A tryptophan sits on a helix near the start of the target chain, with a leucine beside it and arginines a turn away on either side. The protein is the putative phage terminase large subunit from Klebsiella pneumoniae, possibly just one domain of it, and our starting point is a 68-residue minibinder. All structures and binding effects here are computed rather than measured, so they may be mistaken.

The target: MAKKTLTRAERNILWCERNIYIPEGKFVGQPLKMAEFMKDDFRAIFDNKHGTRRAIISRGRKNAKTVETAMLMLLYLVGPEAAPNSQLYSAARSRDQAAILFNLASKMCRMNPVLMQYVAIKDSAKEIHCPELGSYYRALSAEATTAYGFSPRFVAHDELGQVRGRETRFMKRWKPPPLHRITLFR

The starting binder: MEVEILKEYRDKDGNLMATLRVREEGREISKDEAFLEVLEKYKQPAKLGPYKNKKGDWIAIILLEKKQ

Here is the predicted structure of the unmutated complex.
Amino acid sequence: MAKKTLTRAERNILWCERNIYIPEGKFVGQPLKMAEFMKDDFRAIFDNKHGTRRAIISRGRKNAKTVETAMLMLLYLVGPEAAPNSQLYSAARSRDQAAILFNLASKMCRMNPVLMQYVAIKDSAKEIHCPELGSYYRALSAEATTAYGFSPRFVAHDELGQVRGRETRFMKRWKPPPLHRITLFR
Amino acid sequence: MEVEILKEYRDKDGNLMATLRVREEGREISKDEAFLEVLEKYKQPAKLGPYKNKKGDWIAIILLEKKQ
């Protein structure tokens, strides 16, 4: 059979399914099999011929959207989308909401002993670092001072219909339905 | 295109790991090409990377053998 090539989305799907385990629920610890709507989201994001700078994740239950967002973040922290010296963020209205994505991503890392060799999880700061690349993910809340004066590579917003606060004015252009929104820089 | 094992080591759980360099003489390869070469040679995607180090080499980490 001829050698198969992979699109950018197919590469990223493969990486996720080989490196991510189900983080919660009765199937916890089993390899994560991406739902078809998640695969469709990846194809729309990564195989878009015009390039994607902003994506809205609108399908699935709330925890499925958060799982998908955590997968995307890990792709950019340690996976095939990673680049040296990357700054990755998530933003939510409150500290409790900001913790949801961080905790999920942290569980995904801890369930993969190989990945854990290349990440450092800082629970109190809500950060996940990849020291080899000099990259990090930081969970932010509207209750904290903004950090968007820097050049982030990935930002995820929890926009469950309530993200219209004055501290998130860069999200002002995105007054869409209450859904997760991903902004990809560069 | 060639994949060179720069080192092999045991992680803290006893798994045998390898740090790989991917290159092609006389040509600068892309991240996608490096990813595919590792996948094709080892029948698994890289666990970390591929990423470009400060020297400009494509580096990837794979699991060679899971501890029994």
């Amino acid at each position: 059979m001829a050698k198969k090539t992979l699109t950018r989305a197919e590469r990223n799907i493969l990486w996720c399914e080989r490196n991510i385990y189900i983080p919660e629920g009765k199937f916890v610890g089993q390899p994560l099999k991406m739902a078809e709507f998640m695969k469709d989201d990846f194809r729309a994001i990564f195989d878009n011929k015009h390039g994607t700078r902003r994506a809205i994740i609108s399908r699935g239950r709330k925890n499925a959207k958060t799982v998908e967002t955590a997968m995307l973040m890990l792709l950019y922290l340690v996976g095939p989308e990673a680049a040296p010296n990357s700054q990755l963020y998530s933003a939510a209205r409150s500290r409790d909401q900001a913790a949801i994505l961080f905790n999920l991503a942290s569980k995904m890392c801890r369930m993969n002993p190989v990945l854990m060799q290349y990440v450092a999880i800082k629970d109190s700061a809500k950060e996940i670092h990849c020291p080899e690349l000099g990259s990090y993910y930081r969970a932010l809340s509207a209750e904290a001072t903004t950090a968007y004066g820097f050049s982030p590579r990935f930002v995820a917003h929890d926009e469950l219909g309530q993200v219209r606060g004055r501290e998130t004015r860069f999200m002002k252009r995105w007054k869409p339905p209450p859904l997760h929104r991903i902004t990809l820089f560069r | 295109m060639e994949v060179e094992i720069l080192k092999e080591y045991r992680d803290k759980d006893g798994n045998l790991m390898a740090t790989l360099r991917v290159r092609e003489e006389g040509r600068e390869i892309s991240k996608d090409e490096a990813f595919l070469e590792v996948l094709e040679k080892y029948k698994q995607p890289a666990k970390l990377g591929p990423y470009k180090n400060k020297k400009g080499d494509w580096i990837a980490i794979i699991l060679l053998e899971k501890k029994q």

Each design is made from the best so far, the incumbent. Replacements are always in the binder.

## Design 1: position 46

Predicted binding after A to M at position 46: reduced. The binder has no reliable placement on the target with either alanine or the longer methionine in this loop, so contacts cannot explain the drop. Alanine stays.

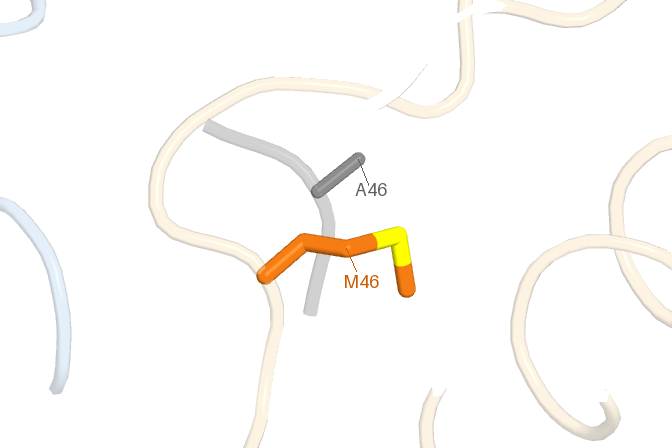
A to M at position 46, with the old side chain gray and the new one orange; target residues, blue in close-ups, are too distant to appear here. Each close-up shows one of several predicted models, with close polar atoms joined by dashes; the text counts only contacts that most of the models share.

## Design 2: position 40

Think of E to Y at position 40 as a predicted downgrade to binding. An acid in the binder's helix becomes an aromatic ring, but neither version docks convincingly. Glutamate stays.

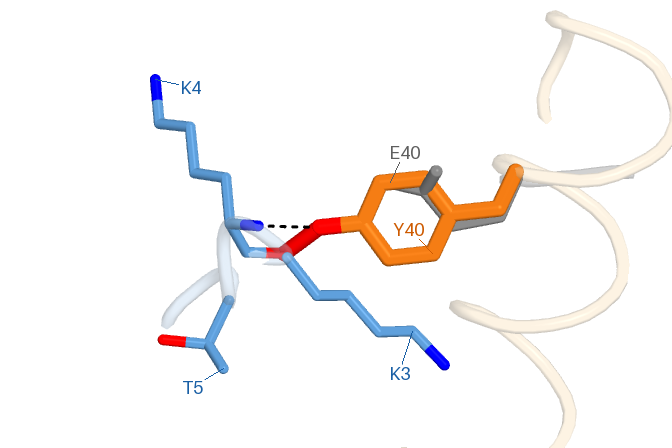
E to Y at position 40, with target K3, K4 and T5.

## Design 3: position 31

Against the incumbent, K to R at position 31 roughly ties on predicted affinity. The helix keeps its positive charge, and the binder's placement remains uncertain. The replacement is not carried forward.

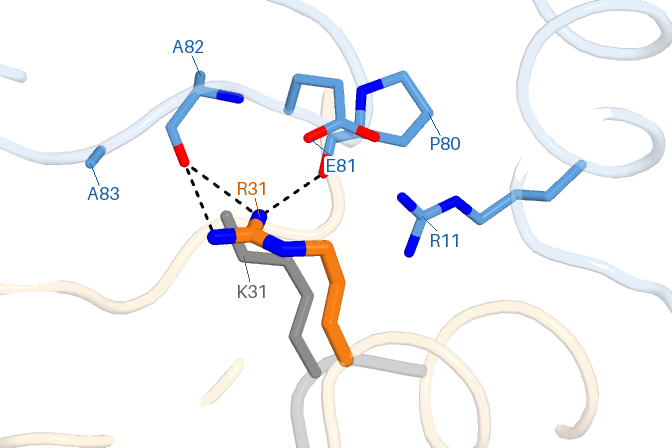
K to R at position 31, with target R11 and P80 through A83.

## Design 4: position 35

Modelled binding after F to L at position 35: reduced. Leucine offers less hydrophobic surface on the helix, which might matter, though there is no dependable interface to check. Phenylalanine stays.

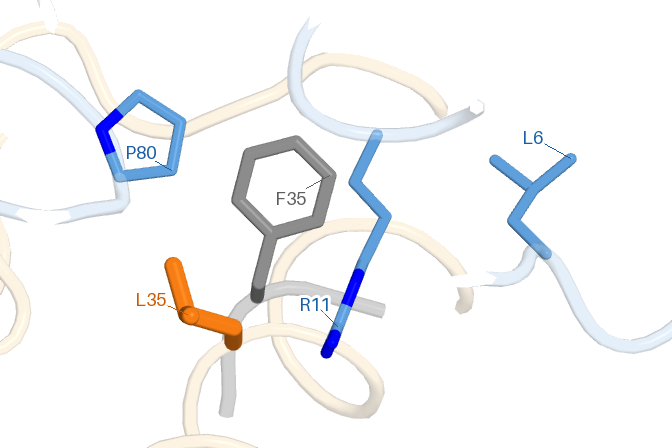
F to L at position 35, with target L6, R11 and P80.

## Design 5: position 37

Think of E to K at position 37 as about neutral for predicted binding. Reversing this charge on the helix leaves the docking unresolved, and the incumbent stands.

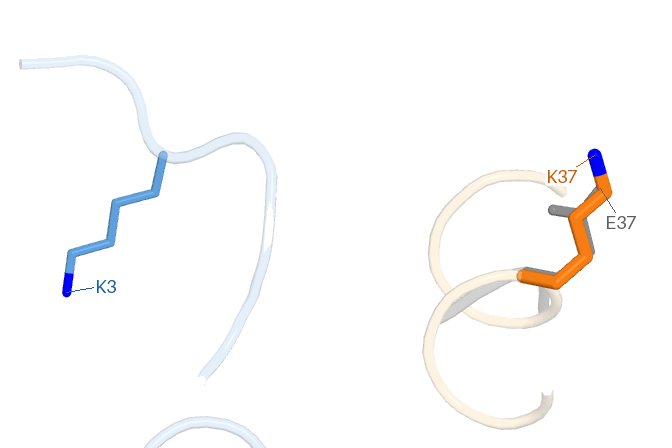
E to K at position 37, with target K3.

## Design 6: position 46

Against the incumbent, A to W at position 46 loses on predicted affinity. Like methionine, tryptophan adds bulk to the loop without settling the binder, suggesting that size alone is no help here. Alanine stays.

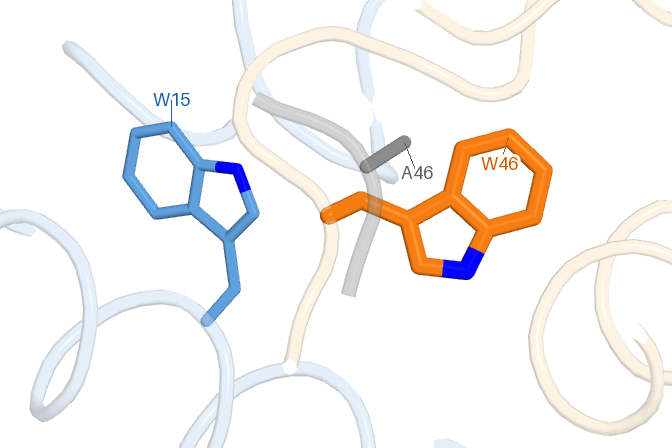
A to W at position 46, with target W15.

## Design 7: position 39

Computed binding after L to W at position 39: reduced. The large ring may fit this helix position poorly, but neither model gives trustworthy contacts. Leucine stays.

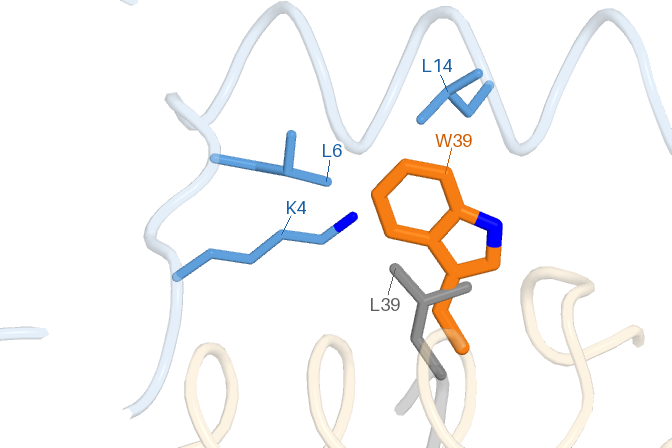
L to W at position 39, with target K4, L6 and L14.

## Design 8: positions 48 and 51

Think of L to F at position 48 plus Y to L at position 51 as a predicted downgrade. A loop gains a ring while the third strand loses one. With docking still uncertain, neither replacement can be singled out, and both are dropped.

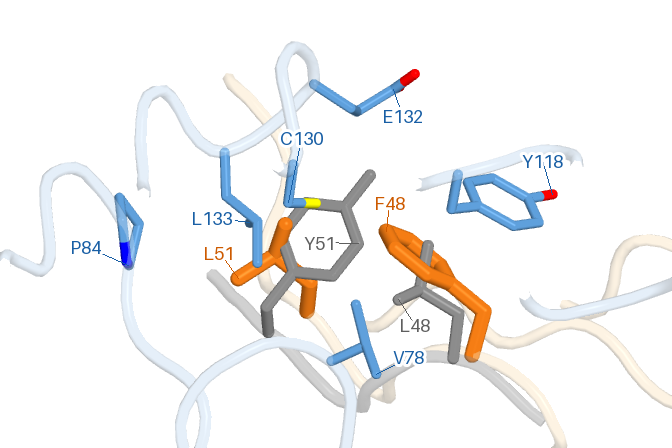
L to F at position 48 and Y to L at position 51, with target V78, P84, Y118, C130, E132 and L133.

## Design 9: position 32

Against the incumbent, D to E at position 32 comes out about level on expected affinity. This helix residue grows longer but stays acidic, and the binder still finds no clear seat. The starting sequence remains the incumbent.

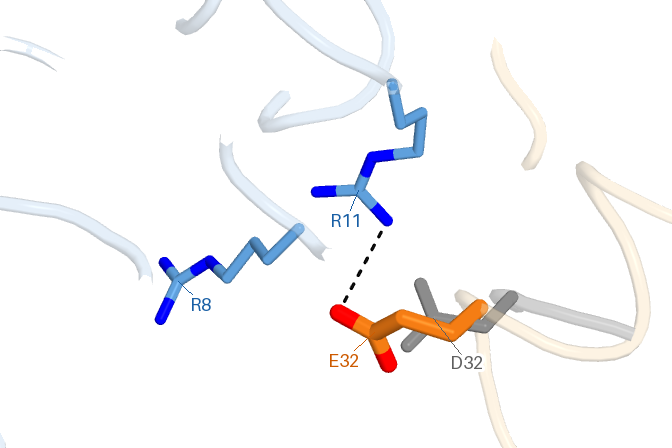
D to E at position 32, with target R8 and R11.

## Design 10: positions 32 and 46

Predicted binding after D to T at position 32 and A to P at position 46: greatly improved. Previously unplaced, the binder now has a defined interface. On its helix, T32 rests against target L6 and R11 and hydrogen bonds to R11. In its loop, the backbone of P46 hydrogen bonds to target W15, the tryptophan we began with.

Threonine pairs a hydroxyl with a methyl group, which may suit this partly hydrophobic spot better than either acid. Proline restricts the backbone and may hold the loop in a useful shape, as alanine, methionine and tryptophan might not. Neither replacement is tested alone, so the credit goes to the pair, and both enter the new incumbent.

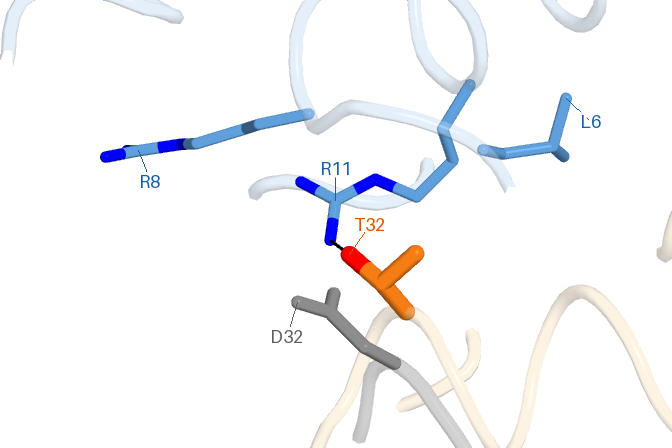
D to T at position 32, with target L6, R8 and R11.

## Design 11: position 51

Think of Y to I at position 51 as a large downgrade to predicted binding. The tyrosine reaches from its strand to lie against target P84 and L133 and hydrogen bond to E132. With isoleucine, the whole binder loses its reliable placement. The ring's reach, its hydroxyl or both probably help anchor it, and tyrosine stays.

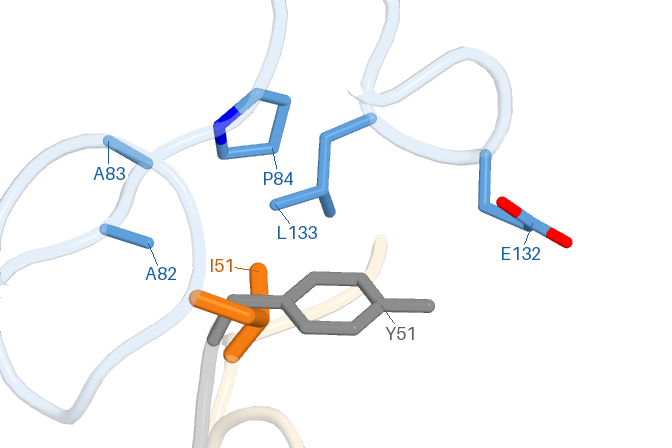
Y to I at position 51, with target A82, A83, P84, E132 and L133.

## Design 12: position 31

Against the incumbent, K to R at position 31 wins on predicted affinity. Lysine already touches target R11 and hydrogen bonds to the backbone of target P80 and A82. Arginine keeps these contacts and adds packing against P80 and E81.

Its broad, flat end seems to fit this target loop well enough to offset nearby positive charge, now from target R11 as well as R153. The same replacement is neutral in design 3, perhaps because there is no settled interface there to refine. R31 joins the incumbent.

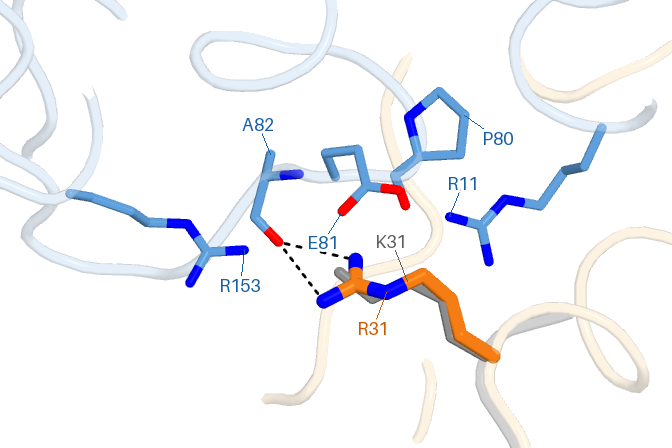
K to R at position 31, with target R11, P80, E81, A82 and R153.

## Design 13: position 31

Modelled binding after R to Q at position 31: sharply reduced. Glutamine removes the close approach of like charges, hydrogen bonds to target R11 and still holds P80. However, it gives up the bond to the A82 backbone and the contact with E81. Elsewhere, binder T32, P50 and Y51 lose their packing against target R11, P80 and P84, respectively.

A fuller grip on the target loop appears to matter more than relief from repulsion. Arginine stays.

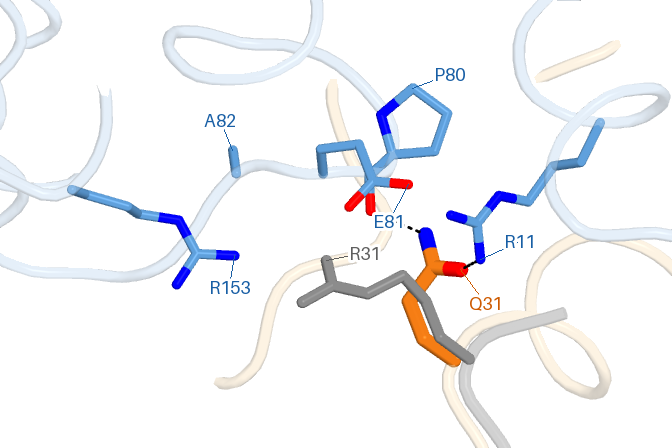
R to Q at position 31, with target R11, P80, E81, A82 and R153.

## Design 14: positions 47 and 51

Think of K to L at position 47 plus Y to I at position 51 as a steep downgrade to computed binding. In the binder's loop, K47 touches target V114, while L47 adds L115, Y118 and a backbone hydrogen bond to W15. Binder I51 keeps target P84 and L133 and adds A82, but cannot hydrogen bond to E132. Meanwhile binder P45 gains target L14, and binder R31 and P50 slip off target E81 and P80, respectively.

Design 11 makes the missing tyrosine the likelier cause, although the leucine's own effect is unknown. Despite the new hydrophobic contacts, neither replacement is kept.

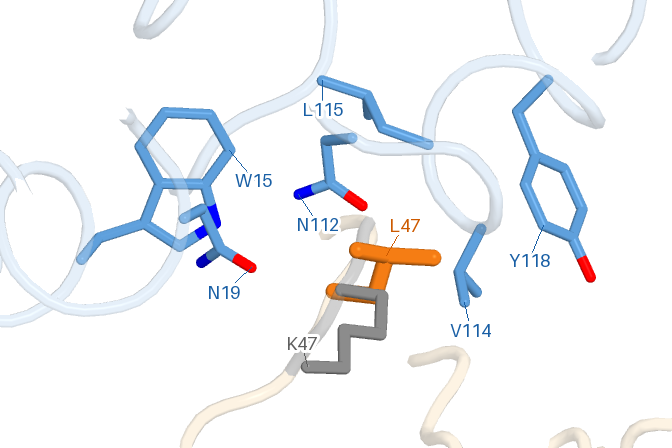
K to L at position 47, with target W15, V114, L115 and Y118 among the residues drawn.

## Design 15: position 44

Against the incumbent, Q to D at position 44 wins on expected affinity. Glutamine in this loop only grazes target R18, whereas aspartate forms a salt bridge with it. Pairing opposite charges plausibly explains the gain, and D44 is kept.

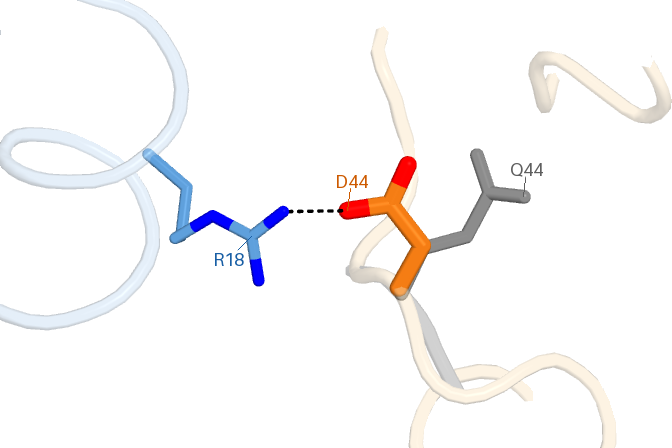
Q to D at position 44, with target R18.

## What the target wants

Design 15 is the best overall, carrying R31, T32, D44 and P46. It has a confidently modelled interface and is predicted to bind far better than the start.

Its sequence: MEVEILKEYRDKDGNLMATLRVREEGREISRTEAFLEVLEKYKDPPKLGPYKNKKGDWIAIILLEKKQ

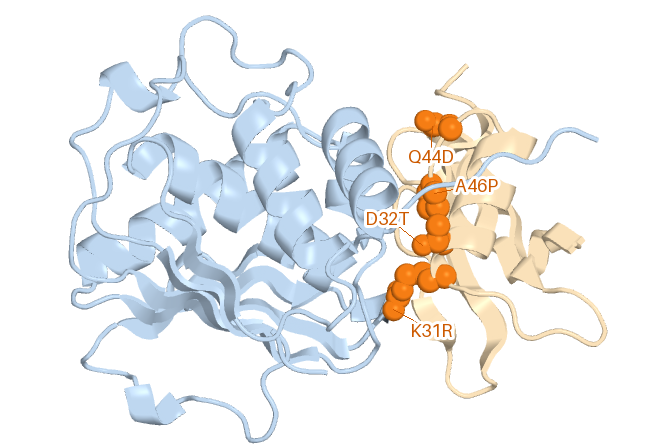
The whole final complex, with the target pale blue, the binder pale orange and side chains that differ from the start as orange spheres.

Along the binder's helix, the predictions favor arginine at 31 to hold the target backbone at P80 and A82, and a small, partly polar threonine at 32 beside target L6 and R11. Binder F35 nestles among target L6, R11, L14, W15 and P80, while binder L39 meets target L14.

In the following loop, they favor an acid at 44 facing target R18 and proline at 46 beside target W15, though that proline is only tested together with T32. Further along, they favor tyrosine at 51 against target P84 and L133. Its hydrogen bond to E132 is absent from the final model, so the ring may matter more than the hydroxyl. Binder Y9, M17, L48 and I61 also gather around target Y118, but none is tested alone.

The predictions argue against bulky side chains at 46, tryptophan at 39, tyrosine at 40, glutamine at 31, and trading the rings at 35 or 51 for smaller aliphatic groups. The results at 35, 39 and 40, and those for bulk at 46, come from binders with uncertain placement, so they are weaker guides to this interface.